Engineer: What surface of the target does this binder cover?

Analyst: It covers a patch of strands and adjoining loops on a glucose/sorbosone dehydrogenase domain-containing protein from Peptostreptococcaceae. All structures and binding changes here come from prediction, with nothing measured in a lab.

Engineer: The binder is a nanobody, and numbering runs sequentially along each chain.

Target: MIHSGEDTWAPSGIAFANQGPWQDKLLVATLRGQQLLIFSLNEDGTIVENIESLFENEYGRLRDVIQGKDGSIYIATSNRDGQGDPDITDDKIIRLIEK

Starting binder: QVQLVESGGGLVQAGGSLRLSCAASGRTEDILLIGWFRQAPGKEREFVAAIIWSKGSTYYADSVKGRFTISRDNAKNTVYLQMNSLKPEDTAVYYCAALSADNLGRNIRKLFGYWGQGTQVTVSS

Predicted complex (target, then binder):
Amino acid sequence: MIHSGEDTWAPSGIAFANQGPWQDKLLVATLRGQQLLIFSLNEDGTIVENIESLFENEYGRLRDVIQGKDGSIYIATSNRDGQGDPDITDDKIIRLIEK
Amino acid sequence: QVQLVESGGGLVQAGGSLRLSCAASGRTEDILLIGWFRQAPGKEREFVAAIIWSKGSTYYADSVKGRFTISRDNAKNTVYLQMNSLKPEDTAVYYCAALSADNLGRNIRKLFGYWGQGTQVTVSS
């Protein structure tokens, strides 16, 4: 799932997670890429050492991501932004909870 | 294309304060995050602080928490690092760097695609 420059994910929102199971990860919401990227960084935060992805094409375009005070990750869609393919239940806030 | 210029460095006594500025120009609409880094002679570069461009969320290295504050002037494309209670170990060249949308998709190994030339901060004991 690594994307290396030729096709842009159109990253839109980012957050640095500072608690919980994603602690010290950079979270990247993507519009065209339609997925949440989770970056593992080196010690000074300048090099990406690993990329994981979630929700690939599952919820459409993702505009923003935050970590709330409760430690949960919240993701906002943007399927009604003129570039998306919305359905009747769009747009959404997705809460990512560790079981 | 983003250009970053740091200013505000200088010589200050321990316990003093300085405010650094990072002025951004060019395609600043592509900026997602501005970070401050520092490098002392003979040491590895280290993260200091970062601010999310659109949201204003801030992040700090443990070594500077409670002493440094990063902020953004919404009317100017400028990020500030207010450095209080300075210690001799804060002596370094300070760099600002931009994480931008255009660079993130092209070179996924390097998170920050644009760097300033640095400004020297010297804290005397």
């Amino acid at each position: 799932m690594i994307h290396s420059g030729e096709d842009t994910w159109a990253p839109s929102g980012i957050a640095f997670a500072n608690q919980g199971p994603w602690q010290d990860k950079l979270l990247v919401a993507t519009l065209r890429g339609q997925q949440l990227l989770i970056f593992s960084l080196n010690e000074d935060g300048t090099i990406v050492e690993n990329i994981e992805s979630l929700f690939e094409n599952e919820y459409g375009r993702l505009r923003d991501v935050i970590q709330g005070k409760d430690g949960s990750i919240y993701i906002a869609t943007s399927n009604r932004d003129g570039q998306g393919d919305p359905d009747i239940t769009d747009d959404k806030i997705i809460r990512l909870i560790e079981k | 294309q983003v250009q970053l210029v740091e200013s505000g460095g200088g010589l200050v006594q321990a316990g003093g304060s300085l405010r650094l500025s990072c002025a951004a120009s060019g395609r600043t609409e592509d900026i997602l995050l501005i970070g401050w880094f520092r490098q002392a002679p003979g040491k590895e570069r280290e993260f200091v602080a970062a601010i999310i461009w659109s949201k204003g969320s801030t992040y700090y290295a443990d070594s500077v928490k409670g002493r440094f504050t990063i902020s953004r002037d919404n009317a100017k494309n400028t990020v500030y690092l207010q450095m209080n209670s300075l210690k001799p170990e804060d002596t370094a060249v300070y760099y600002c760097a931009a994480l931008s949308a255009d660079n993130l998709g092209r070179n996924i190994r390097k998170l920050f695609g644009y760097w300033g030339q640095g400004t020297q901060v010297t804290v005397s004991s």

How does I to W at position 52, with F to N at position 112, affect affinity?

Analyst: Predicted affinity falls sharply. In the parent sequence, the best design so far, I52 of CDR2 rests on target I14, and F112 of CDR3 on target T46. The mutant has no reliable pose, so either added bulk or lost hydrophobic surface could be responsible.

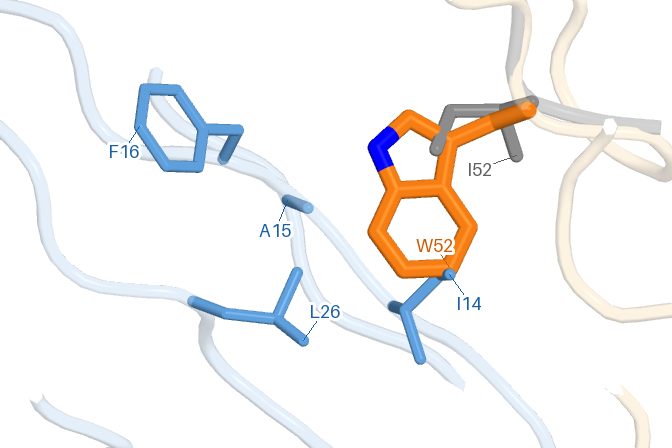
I to W at position 52, overlaid on the parent's pose near target I14 and F16, with the old side chain gray, the new orange and the target blue. Here and below, any dashes link polar atoms that lie close in one sampled model; the discussion ignores those that don't recur across predictions.

Engineer: Is I to P at position 108 better, worse or a tie?

Analyst: Better, by prediction. This CDR3 residue keeps target W9 and I51 and trades H3 for F39. Proline may suit these hydrophobic neighbors while steadying the loop. This mutant becomes the parent sequence.

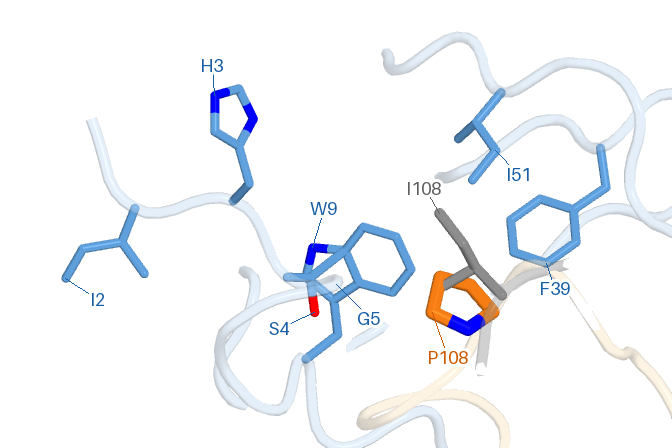
I to P at position 108, near target H3, W9, F39 and I51.

Engineer: How would Y to F at position 59 change engagement?

Analyst: Modelled engagement is about the same. This CDR2 ring still lies against target F16 but loses its hydrogen bond to that residue's backbone, and binder K55 loses its packing on target D64. The hydroxyl appears dispensable. The parent sequence stays.

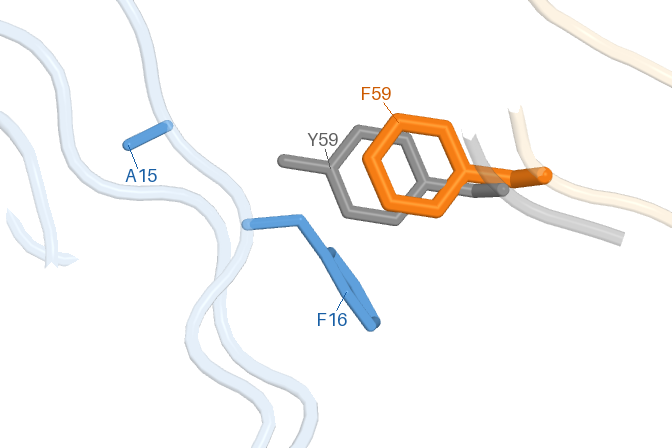
Y to F at position 59, beside target A15 and F16.

Engineer: What happens to affinity with A to R at position 101 and P to L at position 108?

Analyst: It is predicted to drop steeply. In the parent's CDR3, A101 grazes target P11, while P108 sits against W9, F39 and I51. Both side chains grow, but without a dependable pose I cannot separate their effects.

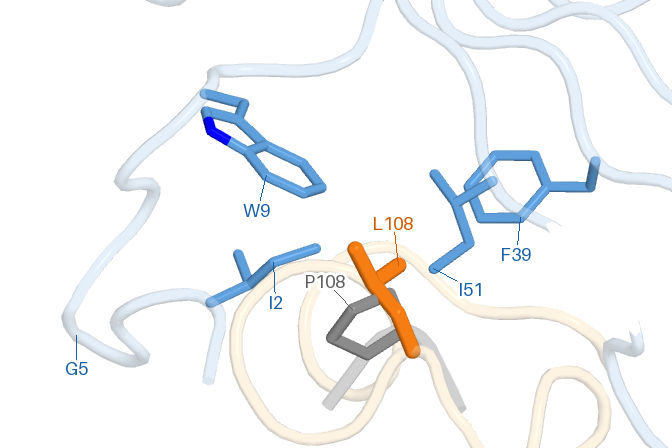
P to L at position 108, near target W9, F39 and I51.

Engineer: How do you rate K to R at position 110 with L to F at position 111?

Analyst: Worse, in the prediction. Binder residue 110 remains peripheral. F111 keeps leucine's contacts with target L26, F39, L41, T46 and V48, but CDR1 residues L32 and L33 come off target I14. The larger ring may shift the binder, and new contacts with target T8, P11 and D44 apparently fail to compensate.

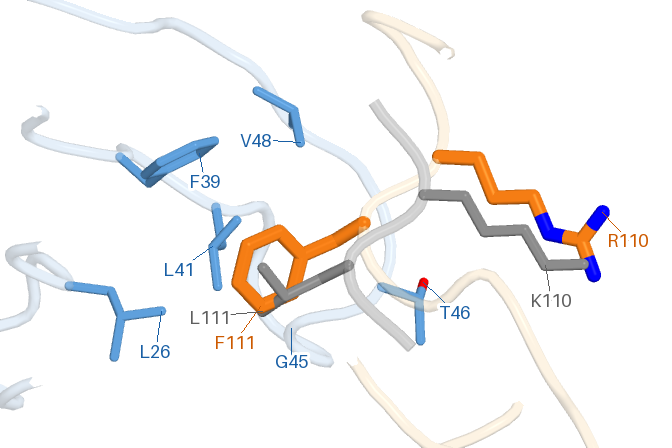
L to F at position 111 and K to R at position 110, near target L26, F39, L41 and T46.

Engineer: What is engagement like with K to R at position 55, L to R at position 99 and F to L at position 112?

Analyst: It is computed to be far weaker, with no trustworthy pose. The parent's K55, in CDR2, forms a salt bridge with target D64 and hydrogen bonds to the I14 and V65 backbone. Its F112 meets target T46, and L99 in CDR3 skims I14 and L26. A charge beside those hydrophobic residues could be costly, though no mutation is isolated.

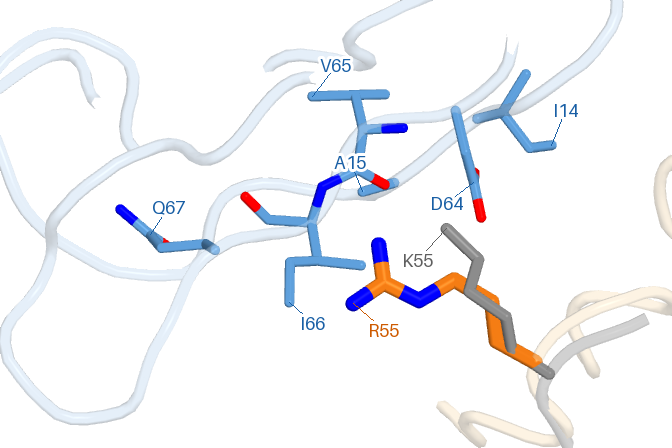
K to R at position 55, overlaid on the parent's pose near target I14, D64 and V65.

Engineer: Does affinity move with P to L at position 108, K to N at position 110 and F to Y at position 112?

Analyst: There is no discernible predicted effect. L108 keeps target W9 and exchanges F39 and I51 for H3. N110 only brushes the target, and Y112 rests on T46 as phenylalanine does. Leucine at 108 is tolerable in this company, but the parent sequence stays.

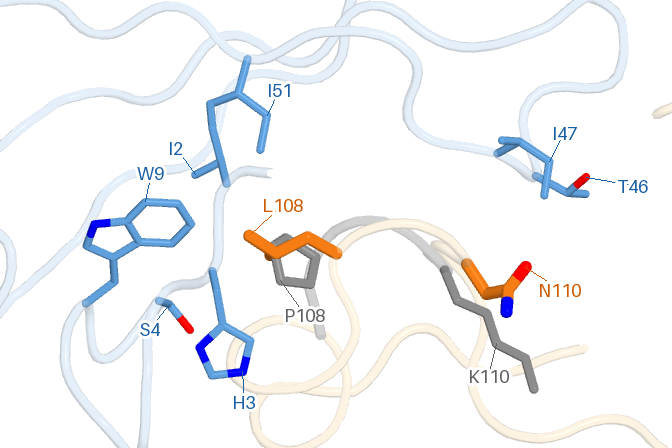
P to L at position 108 and K to N at position 110, near target H3, W9, T46 and I47.

Engineer: Where does K to Y at position 55, with F to L at position 112, rank?

Analyst: It is predicted to be worse. Y55 hydrogen bonds to target D64 and the V65 backbone and leans on I66, but loses the salt bridge and the I14 backbone bond. L112 still meets target T46. The missing positive charge is a plausible cause, though the smaller residue at 112 may contribute.

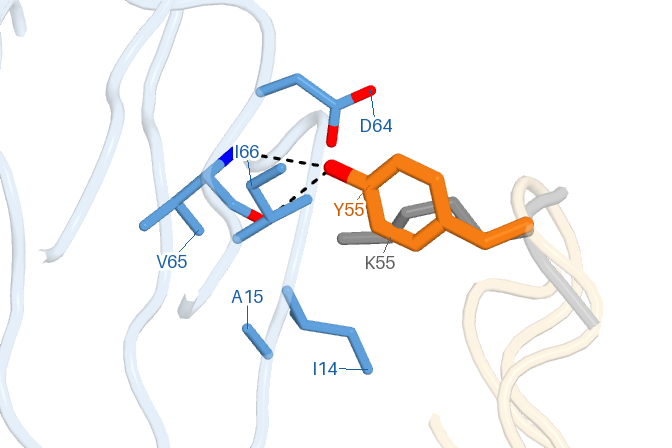
K to Y at position 55, near target I14, D64, V65 and I66.

Engineer: How does engagement respond to A to W at position 101 and R to H at position 109?

Analyst: It weakens in the model. W101 makes fuller contact with target P11. H109, in CDR3, keeps the backbone-to-backbone hydrogen bond with target V48 but loses arginine's additional bond to that backbone. That loss or tryptophan's bulk may be the cost.

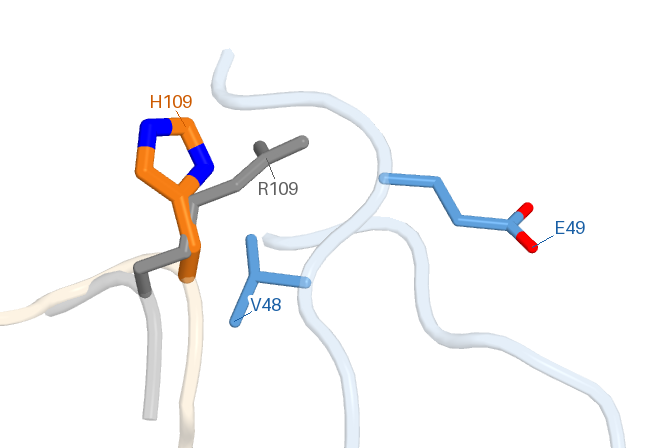
R to H at position 109, beside target V48 and E49.

Engineer: What do G to D at position 105 and F to Y at position 112 do to affinity?

Analyst: Predicted affinity increases. Glycine in CDR3 only skims the target's N-terminal loop. D105 nestles against T8 and P11, hydrogen bonds to the W9 and A10 backbone, and uses its own backbone to bond with S4. Y112 stays on target T46, while binder L104 loses V28. A carboxylate suits exposed backbone amides, which could explain the gain, but it is not tested alone. Both mutations enter the parent sequence.

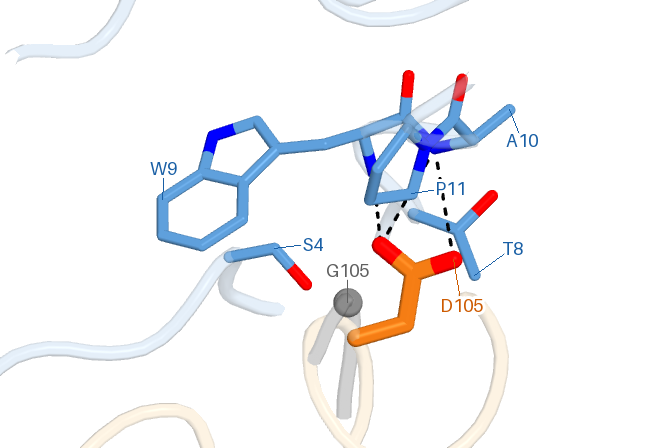
G to D at position 105, near target S4, T8, W9, A10 and P11.

Engineer: What is the verdict on L to A at position 32 with R to M at position 109?

Analyst: Far worse, as predicted, with no reliable placement. The parent's L32 covers target I14, and R109 pairs with the V48 backbone. Alanine removes hydrophobic surface and methionine removes a charge, and either might matter.

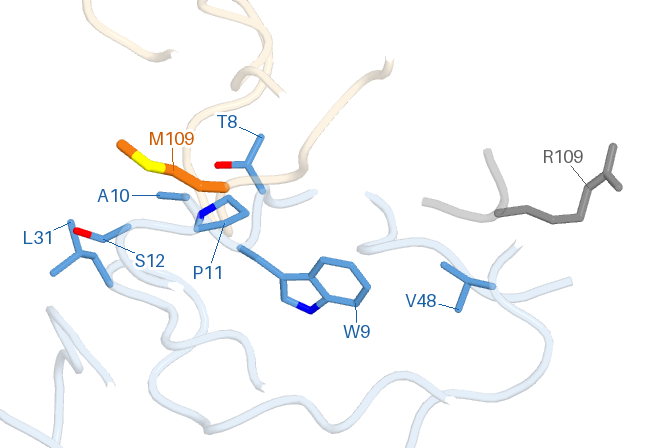
R to M at position 109, overlaid on the parent's pose near target W9, P11 and V48.

Engineer: Would L to H at position 33 and Y to N at position 59 alter engagement?

Analyst: They are expected to weaken it. H33 still touches target I14 and F16. N59 touches F16 without the backbone bond, and binder L99 loses I14. Since phenylalanine at 59 manages without that bond, the likelier problem is putting more polar side chains on a hydrophobic patch.

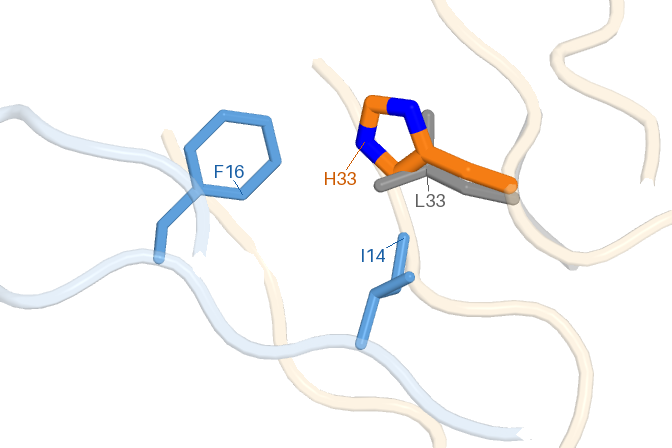
L to H at position 33, beside target I14 and F16.

Engineer: How is affinity affected by L to P at position 32, L to I at position 111 and Y to F at position 112?

Analyst: The computed decrease is large. P32 stays on target I14, but binder L33 leaves it. I111 retains only target F39 and L41, losing L26, V48 and T46, backbone bond included. F112 hardly reaches T46, and framework R45 loses its bonds to target D44 and T46. That loop seems to come loose, perhaps because isoleucine branches close to the backbone, though the other mutations may contribute.

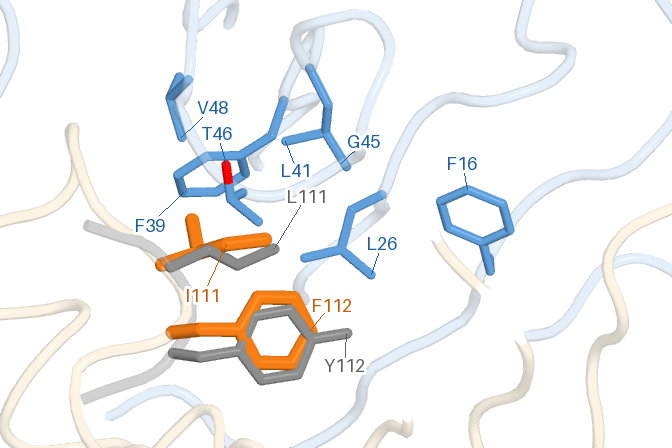
L to I at position 111 and Y to F at position 112, near target L26, F39, L41, T46 and V48.

Engineer: Does A to R at position 101, alone, win, lose or tie?

Analyst: It is a predicted tie. Arginine keeps the contact with target P11 and adds a hydrogen bond to its backbone, with no evident benefit. So it is unlikely to explain by itself the earlier collapse alongside leucine at 108. The parent sequence keeps alanine.

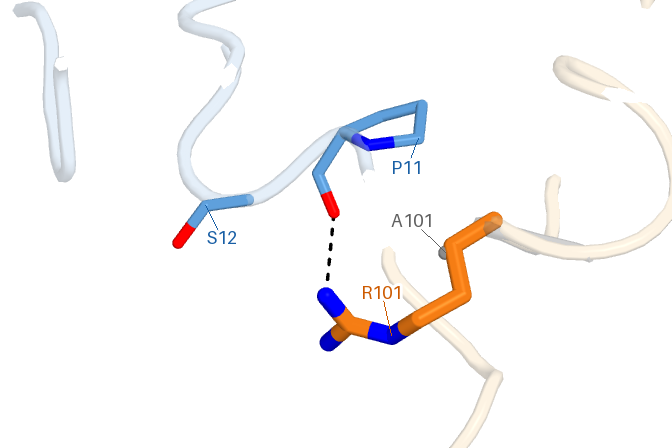
A to R at position 101, beside target P11 and S12.

Engineer: What becomes of engagement with A to F at position 101 and R to L at position 109?

Analyst: It is modelled as much weaker. F101 still sits on target P11, while L109 keeps the backbone pairing with V48 and adds contact with M1. These contacts do not explain the drop.

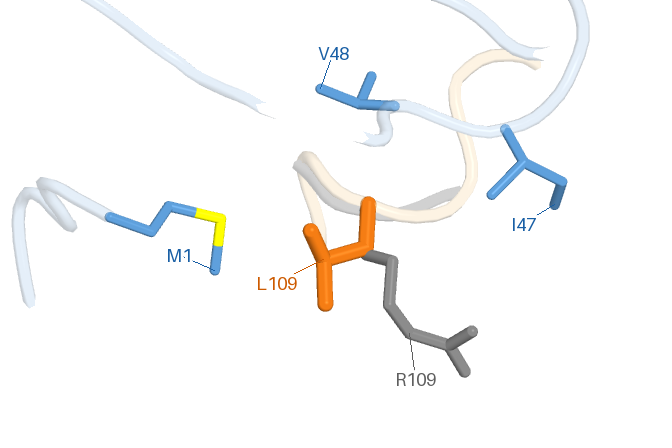
R to L at position 109, near target M1, I47 and V48.

Engineer: What about affinity with L to Q at position 32, K to V at position 55 and R to K at position 109?

Analyst: Predicted affinity plunges, and no convincing pose emerges. Glutamine brings polarity to leucine's place on target I14, valine cannot form lysine's salt bridge with D64, and lysine lacks arginine's guanidinium group at the position beside V48. Any of these could contribute.

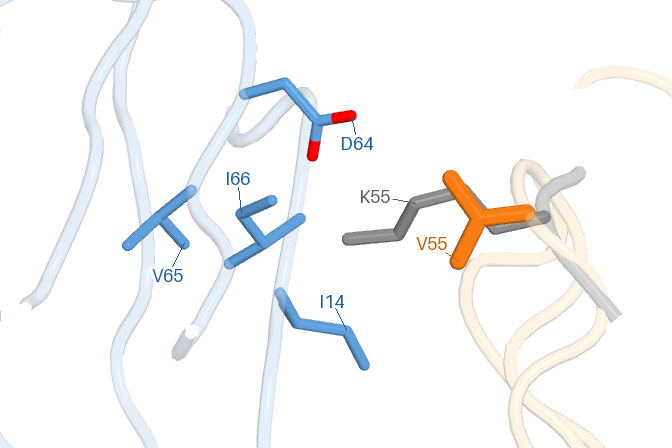
K to V at position 55, overlaid on the parent's pose near target I14, D64 and I66.

Engineer: How would you tag I to Y at position 52, Y to K at position 59 and Y to F at position 112?

Analyst: A tie, by prediction. Y52 keeps target I14, reaches A15 and hydrogen bonds to the F16 backbone. K59 lies along F16 but loses its own bond there, so the two may offset each other. F112 stays on target T46, and binder K55 loses its packing on D64. The parent sequence is unchanged.

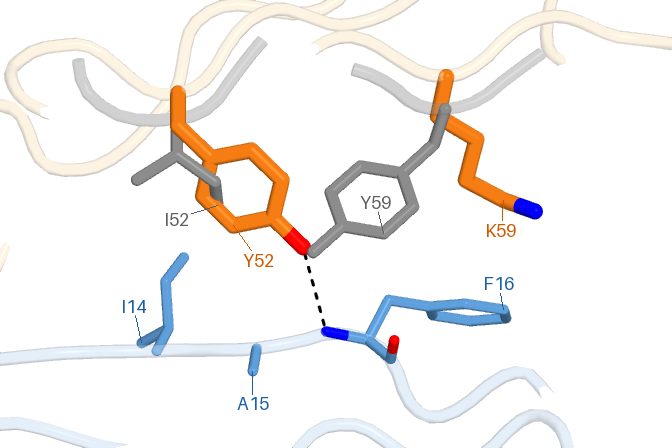
I to Y at position 52 and Y to K at position 59, near target I14, A15 and F16.

Engineer: How does engagement change with K to R at position 55, L to I at position 99 and A to R at position 101?

Analyst: It is predicted to strengthen. R55 preserves the salt bridge with target D64, the I14 and V65 backbone bonds and the I66 contact, though not the packing on D64. I99 stays on target I14, and R101 bonds to the P11 backbone. R101 ties alone, so the gain probably involves 55 or 99, but the contacts do not settle it. All three mutations carry forward.

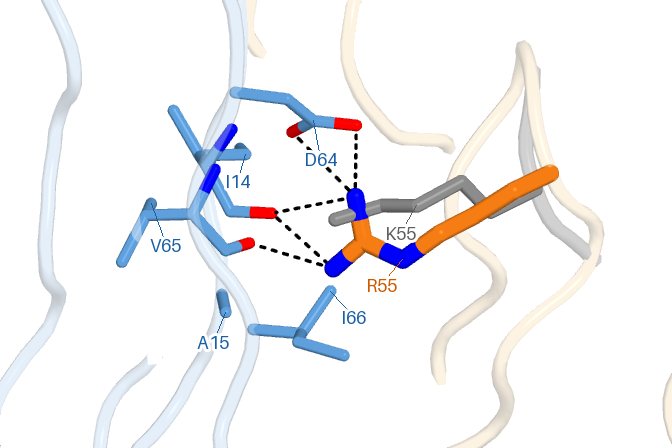
K to R at position 55, near target I14, D64, V65 and I66.

Engineer: Which design is best overall?

Analyst: That mutant, with R55, I99, R101, D105, P108 and Y112. Its predicted binding is far better than the starting design's, and its interface is confidently modelled.

Final binder: QVQLVESGGGLVQAGGSLRLSCAASGRTEDILLIGWFRQAPGKEREFVAAIIWSRGSTYYADSVKGRFTISRDNAKNTVYLQMNSLKPEDTAVYYCAAISRDNLDRNPRKLYGYWGQGTQVTVSS

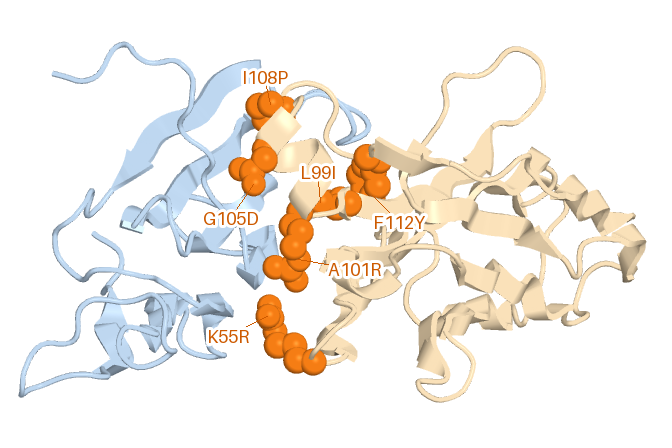
The final complex, with the target pale blue, the binder pale orange and side chains that differ from the start as orange spheres.

Engineer: So what does this target want from a binder?

Analyst: The predictions favor hydrophobic cover for target I14 and F16, supplied by binder L32, L33, I52, I99 and Y59. They favor leucine at 111 among target L26, F39, L41 and V48, with an aromatic residue at 112 on T46. Proline at 108, against target W9 and I51, is the only gain traced to a single mutation.

Around that core, they favor a long, positive side chain at 55 for target D64, aspartate at 105 for the W9 and A10 backbone, and arginine at 109 beside V48. The hydroxyl at 59 and the choice between alanine and arginine at 101 seem to matter little.

They disfavor replacing L32, R109 or L111, removing the charge at 55, making 33 or 99 polar, and putting a large aromatic at 101. Those warnings all come from combined mutations, so the blame on any one position remains an inference.